# Substitutions in a minibinder against profilin-2

The target was profilin-2, an actin-binding protein from Dictyostelium discoideum. Its site combined exposed, partly hydrophobic strands with neighbouring helices and loops.

Target sequence: MTWQAYVDNNLLGAGFASAALLGAADGSVWAHSAGFNVAEGKAITALFQKDGAAFATGIHVAGKKYMAIKSDTRSAYGKLGAGGVVCVKTLTCIIVAVYDDKLQPGAAANIAEKLADYLIDNNC

Starting binder, 68 residues: DNFPNSEHERIYRLFGEAMIEFLKEKGKKKLAALAKKSPDFDEVLKDDELQEKFSKFFEKYLKKAESQ

In silico complex, binder last:
Amino acid sequence: MTWQAYVDNNLLGAGFASAALLGAADGSVWAHSAGFNVAEGKAITALFQKDGAAFATGIHVAGKKYMAIKSDTRSAYGKLGAGGVVCVKTLTCIIVAVYDDKLQPGAAANIAEKLADYLIDNNC
Amino acid sequence: DNFPNSEHERIYRLFGEAMIEFLKEKGKKKLAALAKKSPDFDEVLKDDELQEKFSKFFEKYLKKAESQ
Repeated sequence: MTWQAYVDNNLLGAGFASAALLGAADGSVWAHSAGFNVAEGKAITALFQKDGAAFATGIHVAGKKYMAIKSDTRSAYGKLGAGGVVCVKTLTCIIVAVYDDKLQPGAAANIAEKLADYLIDNNC
Repeated sequence: DNFPNSEHERIYRLFGEAMIEFLKEKGKKKLAALAKKSPDFDEVLKDDELQEKFSKFFEKYLKKAESQ
């Protein structure tokens, strides 16, 4: 299974508008949906260094700023209008997934957290 | 015990509740009434100063909810 397959099947296939997987160590982009270019990888990795980090800075993804709703060492959720972003850190990577009004925020969070659990269970 | 899924849904509910309370405390009763009928926080999210104040308010709101 390639990293791109997780983006395409588990995230886009579940209803996210855009998604990427970043390396947890350096924020480098391992895979991304078409046209979704995450330049903020280092800042995104910094969000997971301590609880509450995202409340201080917001969550910046692909040139947009999301208002932080959740911020701890595993999860950072942000809102922007009817949509938002869900960022979840595993052992080796960070899920970054953007949803719009076609996916309920709670459902978006559940999908991303379930994928993170699966990756962690497989030592990722 | 909260499962990860129930915690995720709860945090979005708390966000909506906290926004209504925050807007009322700031004297924005019309905006609070709109948000209750049709949760659309675009007007709050457009104003950078209001957004920053709400972020601090919500972080404290979450801590109070966790202590219960």

At the start, binder helix 1 lay across target Ile69, Tyr77 and the helix bearing Asn110, while helices 3 and 4 met target Met67. None of these binders was made or assayed; all structures and binding effects were predicted. Each mutant was built on the best design so far, and its substitutions were carried forward only where stated.

1. Asparagine 5 to serine, glutamate 9 to tyrosine, aspartate 42 to glutamine and phenylalanine 58 to tyrosine were together predicted to be neutral. Binder Tyr58 added packing against target Phe55 and a hydrogen bond to the Ile69 backbone, but helix 1 lost contacts with target Lys70 and Lys79, possibly cancelling the gain.

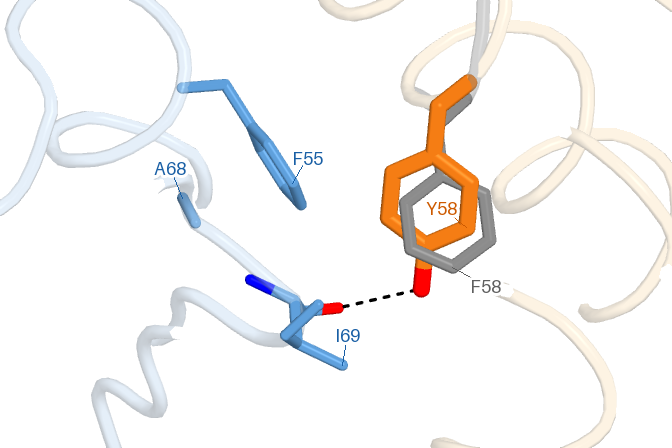
Phenylalanine 58 (gray) to tyrosine (orange), with target Phe55, Ala68 and Ile69 (blue). Throughout, dashed lines are the polar contacts of just the one model drawn; the text follows the consensus of the predictions, so the two can differ.

2. Phenylalanine 15 to leucine ranked better and was kept. The smaller side chain retained target Ile69 but gave up Met67 and Lys79. Binder Ser55 gained a hydrogen bond to the target's Ala68 backbone, which may have outweighed the lost packing.

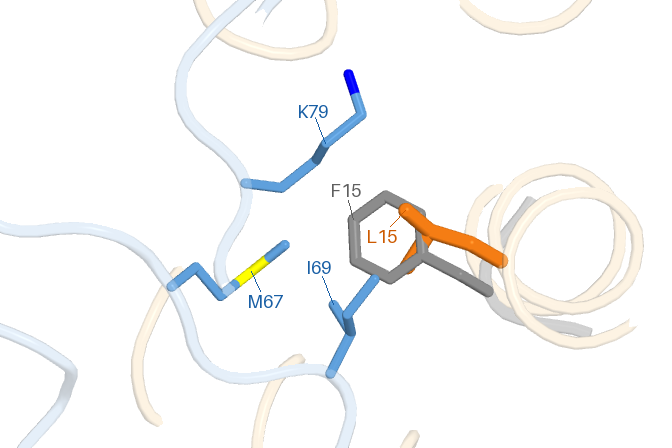
Phenylalanine 15 to leucine, with target Met67, Ile69 and Lys79.

3. Leucine 15 to phenylalanine, aspartate 42 to glutamate and glutamate 59 to arginine left the ranking about the same. The ring recovered target Met67 and Lys79, but hydrogen bonds to the target backbone at Ala68 and Gly81 disappeared, suggesting an even trade.

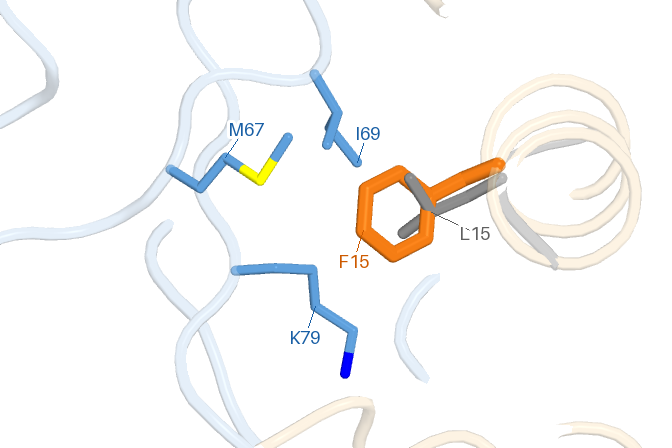
Leucine 15 to phenylalanine, with target Met67, Ile69 and Lys79.

4. Phenylalanine 41 to aspartate with serine 55 to glutamine ranked worse. Binder Gln55 touched target Met67 and bonded to the backbone of target Phe55 instead of Ala68, while binder Ile11 left target Lys70. Neither residue at binder position 41 made a lasting contact.

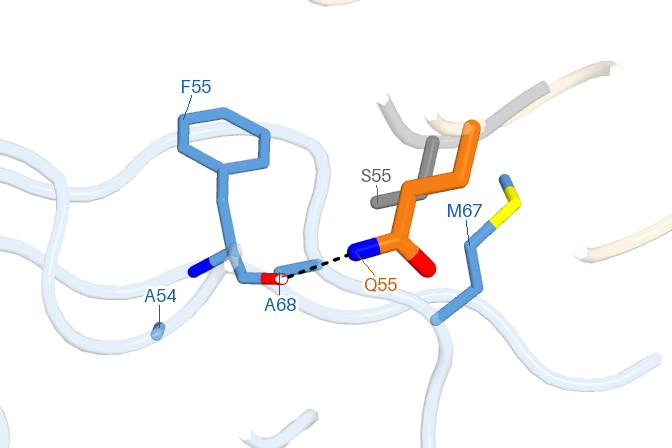
Serine 55 to glutamine, with target Phe55, Met67 and Ala68.

5. Asparagine 5 to serine and lysine 29 to threonine were predicted to be tolerated. Binder Asn5 had only grazed the target and position 29 stayed clear of it, so there was probably little to lose.

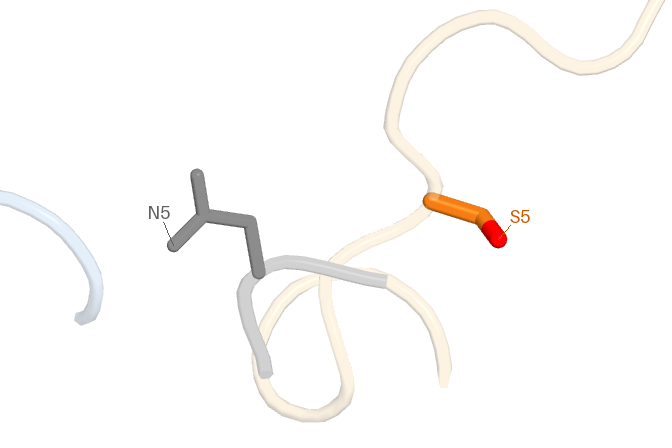
Asparagine 5 to serine, with the old binder overlaid on the new pose and no target residue near enough to draw.

6. Histidine 8 to threonine, glutamate 9 to threonine, tyrosine 12 to valine and serine 55 to tryptophan were predicted to be severely damaging. The binder could no longer be placed reliably. Its His8 and Tyr12 had covered target Tyr77 and the adjacent helix, so losing both rings was a plausible cause, though the bulky tryptophan may also have interfered.

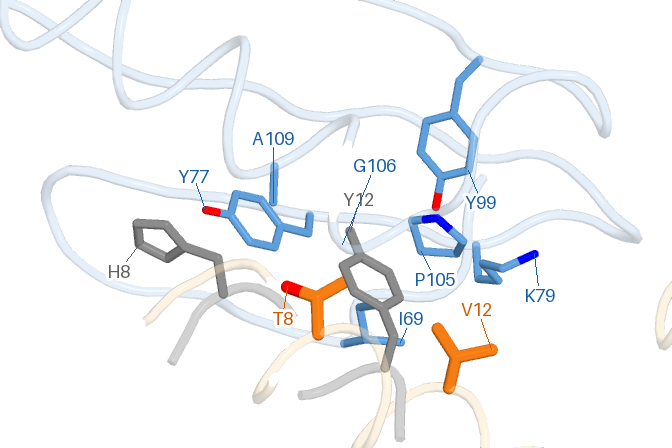
Tyrosine 12 to valine and histidine 8 to threonine, with target Ile69, Tyr77, Pro105 and Ala109.

7. Asparagine 5 to serine, histidine 8 to asparagine and leucine 34 to lysine ranked about level with the best design so far. Binder Asn8 preserved the hydrogen bond to target Tyr77 and added one to Asn110, so an amide apparently could stand in for histidine.

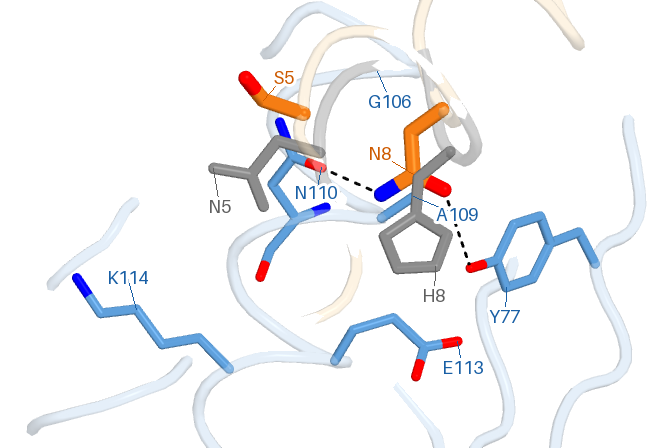
Histidine 8 to asparagine and asparagine 5 to serine, with target Tyr77, Ala109 and Asn110.

8. Isoleucine 11 to leucine, leucine 15 to phenylalanine and serine 55 to glutamine were predicted to be beneficial and were carried forward. Binder Phe15 regained target Met67 and Lys79, while binder Gln55 held the hydrogen bond to target Ala68 and leaned on Met67. Having the ring and that bond together may explain the advantage over mutants 3 and 4.

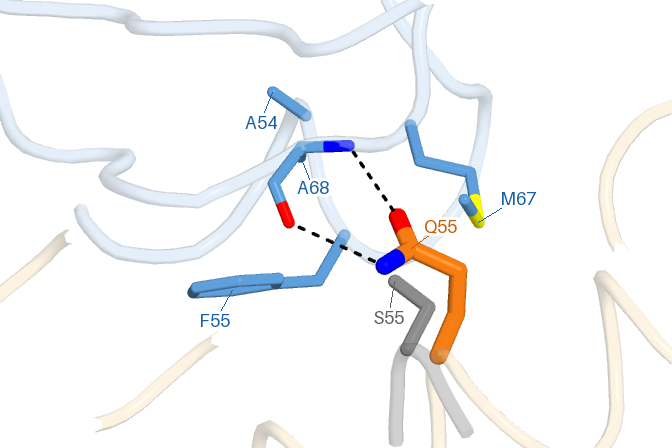
Serine 55 to glutamine, with target Phe55, Met67 and Ala68.

9. Asparagine 5 to serine with glutamate 59 to arginine was predicted to be neutral. Binder Arg59 stayed on target Phe55 and also reached target Gly52 and the Asp51 backbone, without evident benefit.

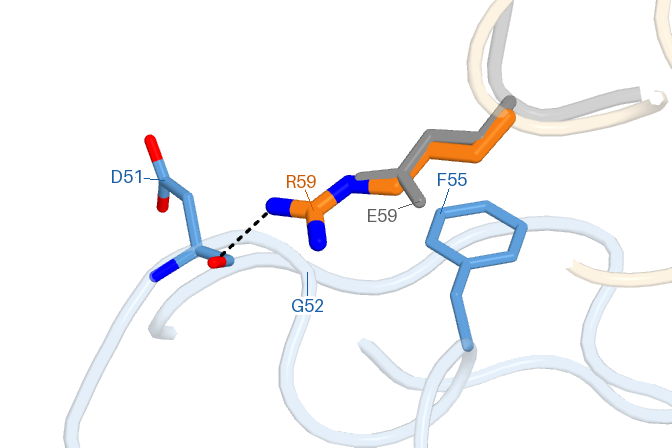
Glutamate 59 to arginine, with target Asp51, Gly52 and Phe55.

10. Glutamate 9 to histidine with leucine 11 to phenylalanine was probably inferior by the score. Binder Phe11 still met target Lys70, but binder His8 lost its packing against target Tyr77, as did binder Phe15 against target Lys79. The new rings may have shifted helix 1.

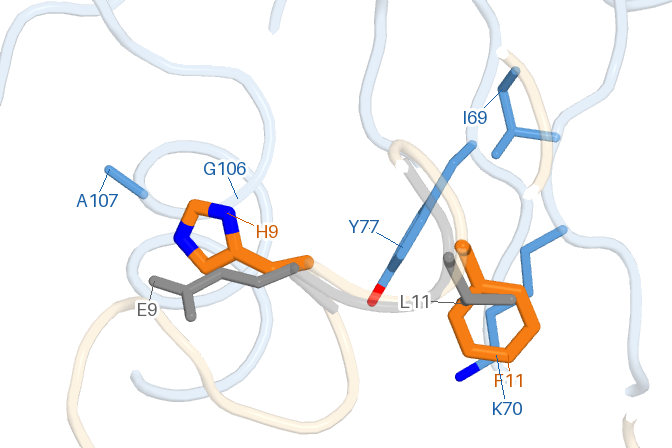
Leucine 11 to phenylalanine and glutamate 9 to histidine, with target Lys70, Tyr77 and Gly106.

11. Aspartate 42 to glutamate made little difference to the ranking. The longer side chain reached target Leu80 and bonded to the Gly81 backbone, but binder Asp40 let go of the same region, perhaps offsetting this.

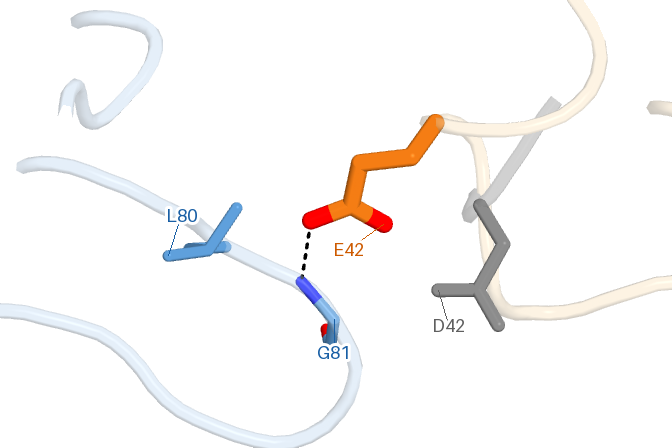
Aspartate 42 to glutamate, with target Leu80 and Gly81.

12. Aspartate 40 to tyrosine, glutamine 51 to methionine, phenylalanine 58 to glutamate and leucine 62 to phenylalanine ranked far lower. No dependable binding arrangement emerged. Binder Phe58 had covered target Phe55 and Ile69, a hydrophobic patch likely to disfavor a carboxylate, although the other substitutions also altered contacting residues.

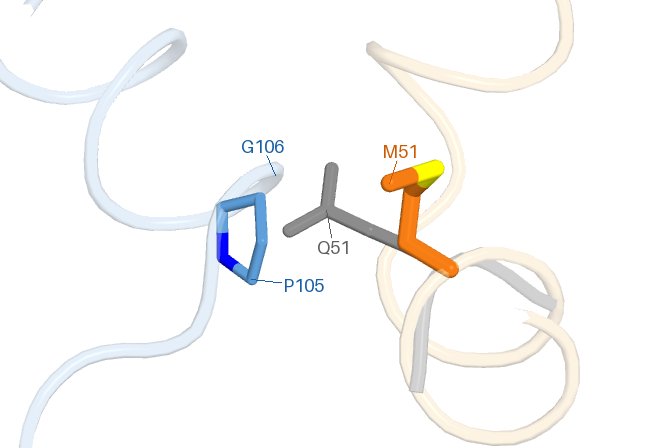
Glutamine 51 to methionine, with the old binder overlaid on the new pose, near target Pro105 and Gly106.

13. Leucine 11 to arginine, lysine 28 to leucine, leucine 45 to asparagine and glutamine 51 to alanine were predicted to be tolerated. Binder Arg11 stayed against target Lys70 and bonded to the Ile69 backbone. Target Lys65 lost its hydrogen bond with binder Gln51, but its backbone gained one with binder Asn45, possibly compensating.

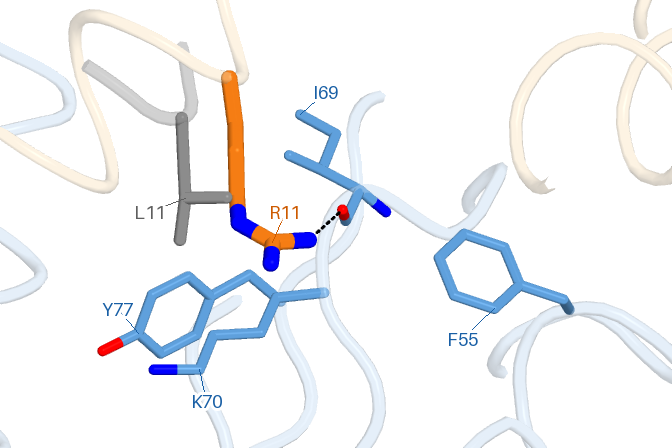
Leucine 11 to arginine, with target Ile69, Lys70 and Tyr77.

14. Asparagine 5 to serine, histidine 8 to methionine, phenylalanine 41 to aspartate and leucine 45 to asparagine ranked higher and were kept. Binder Met8 added target Pro105 to the surface histidine had covered. Binder Asp41 formed a salt bridge with target Lys79 and bonded to the Gly81 backbone, where phenylalanine had made no stable contact. Both plausibly helped, though the aspartate had not engaged in mutant 4.

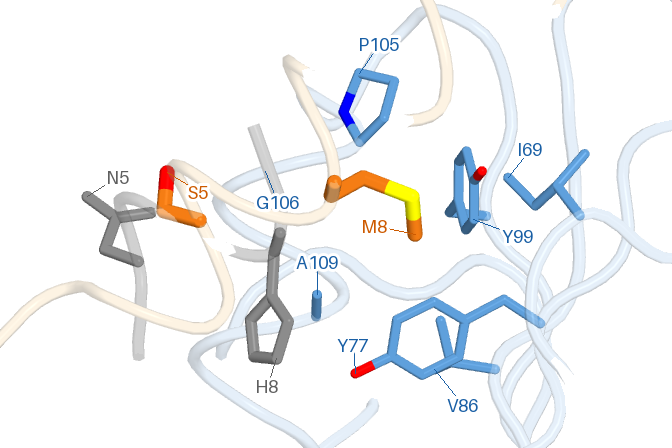
Histidine 8 to methionine and asparagine 5 to serine, with target Tyr77, Pro105, Gly106 and Ala109.

15. Proline 4 to alanine with leucine 11 to aspartate was predicted to be deleterious. Binder Leu11 had rested on target Ile69, Lys70 and Tyr77, a largely nonpolar surface that the short, charged aspartate scarcely reached. This probably contributed, although binder position 4 also lost target Asn110.

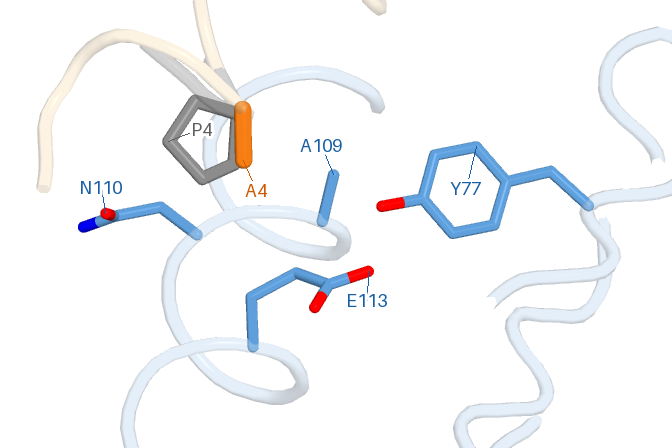
Proline 4 to alanine, with target Ala109, Asn110 and Glu113.

16. Aspartate 42 to glutamate with glutamine 51 to alanine was slightly superior by the score and was retained. Binder Glu42 gained contact with target Gly81. As binder position 51 withdrew from target Lys65 and Met67, binder Asn45 took over both, suggesting that alanine made room for it.

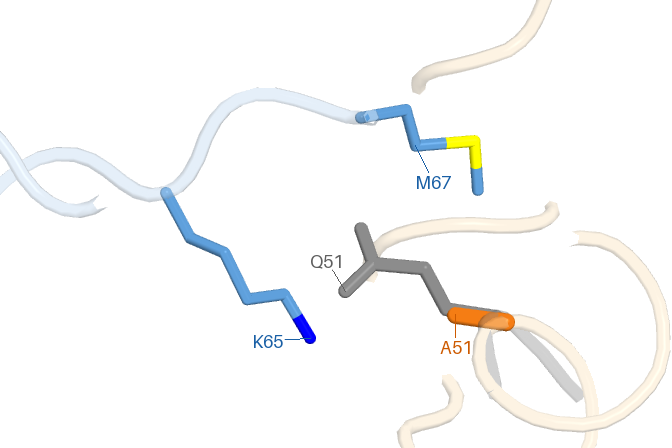
Glutamine 51 to alanine, with target Lys65 and Met67.

17. Leucine 11 to arginine, lysine 24 to arginine and lysine 53 to glutamate were predicted to be neutral. Binder Arg11 exchanged packing against target Tyr77 for a hydrogen bond to the Ile69 backbone. The other two positions lay outside the interface.

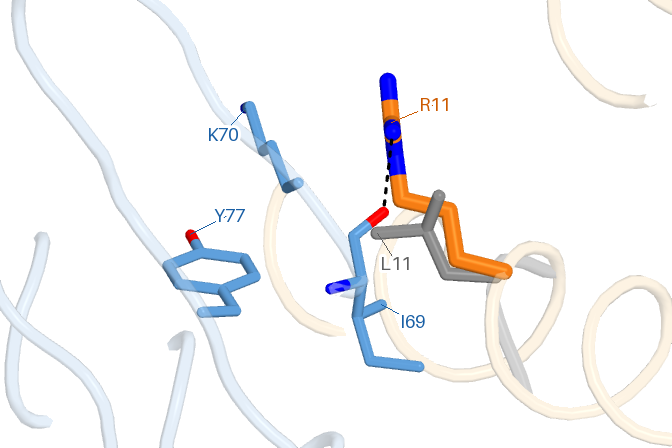
Leucine 11 to arginine, with target Ile69, Lys70 and Tyr77.

Mutant 16 was the best design overall. It ranked far better than the start, and its interface was predicted with confidence.

Final sequence: DNFPSSEMERLYRLFGEAMIEFLKEKGKKKLAALAKKSPDDEEVNKDDELAEKFQKFFEKYLKKAESQ

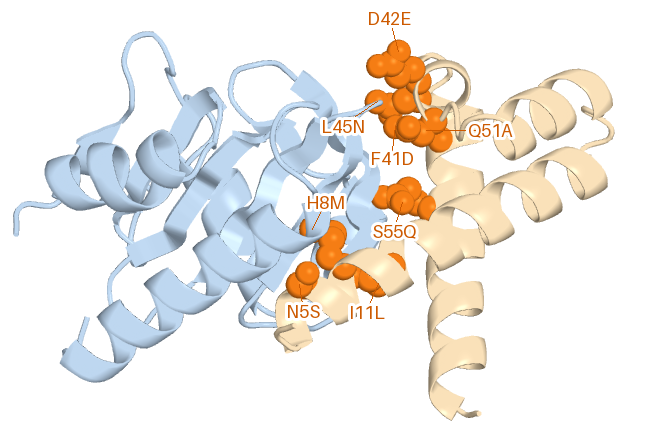
The final complex, with the target pale blue, the binder pale orange and side chains that differ from the start as orange spheres.

The predictions favored a hydrophobic binder face over target Phe55, Met67, Ile69 and Tyr77, supplied by binder Met8, Leu11, Tyr12, Phe15, Phe54, Phe58 and Leu62. Binder position 11 suited an aliphatic side chain or arginine's long stem, and Phe15 did best alongside a hydrogen bond from binder Gln55 to the target's Ala68 backbone. At the rim, they favored polar partners for the target's lysines: binder Asp41 for Lys79, Glu7 for Lys70, and Asn45 and Asp48 for Lys65.

They disfavored acidic residues at binder positions 11 and 58, small branched residues at 8 and 12 together, and probably a ring at 11. Each of these cautions was inferred from a mutant with more than one substitution.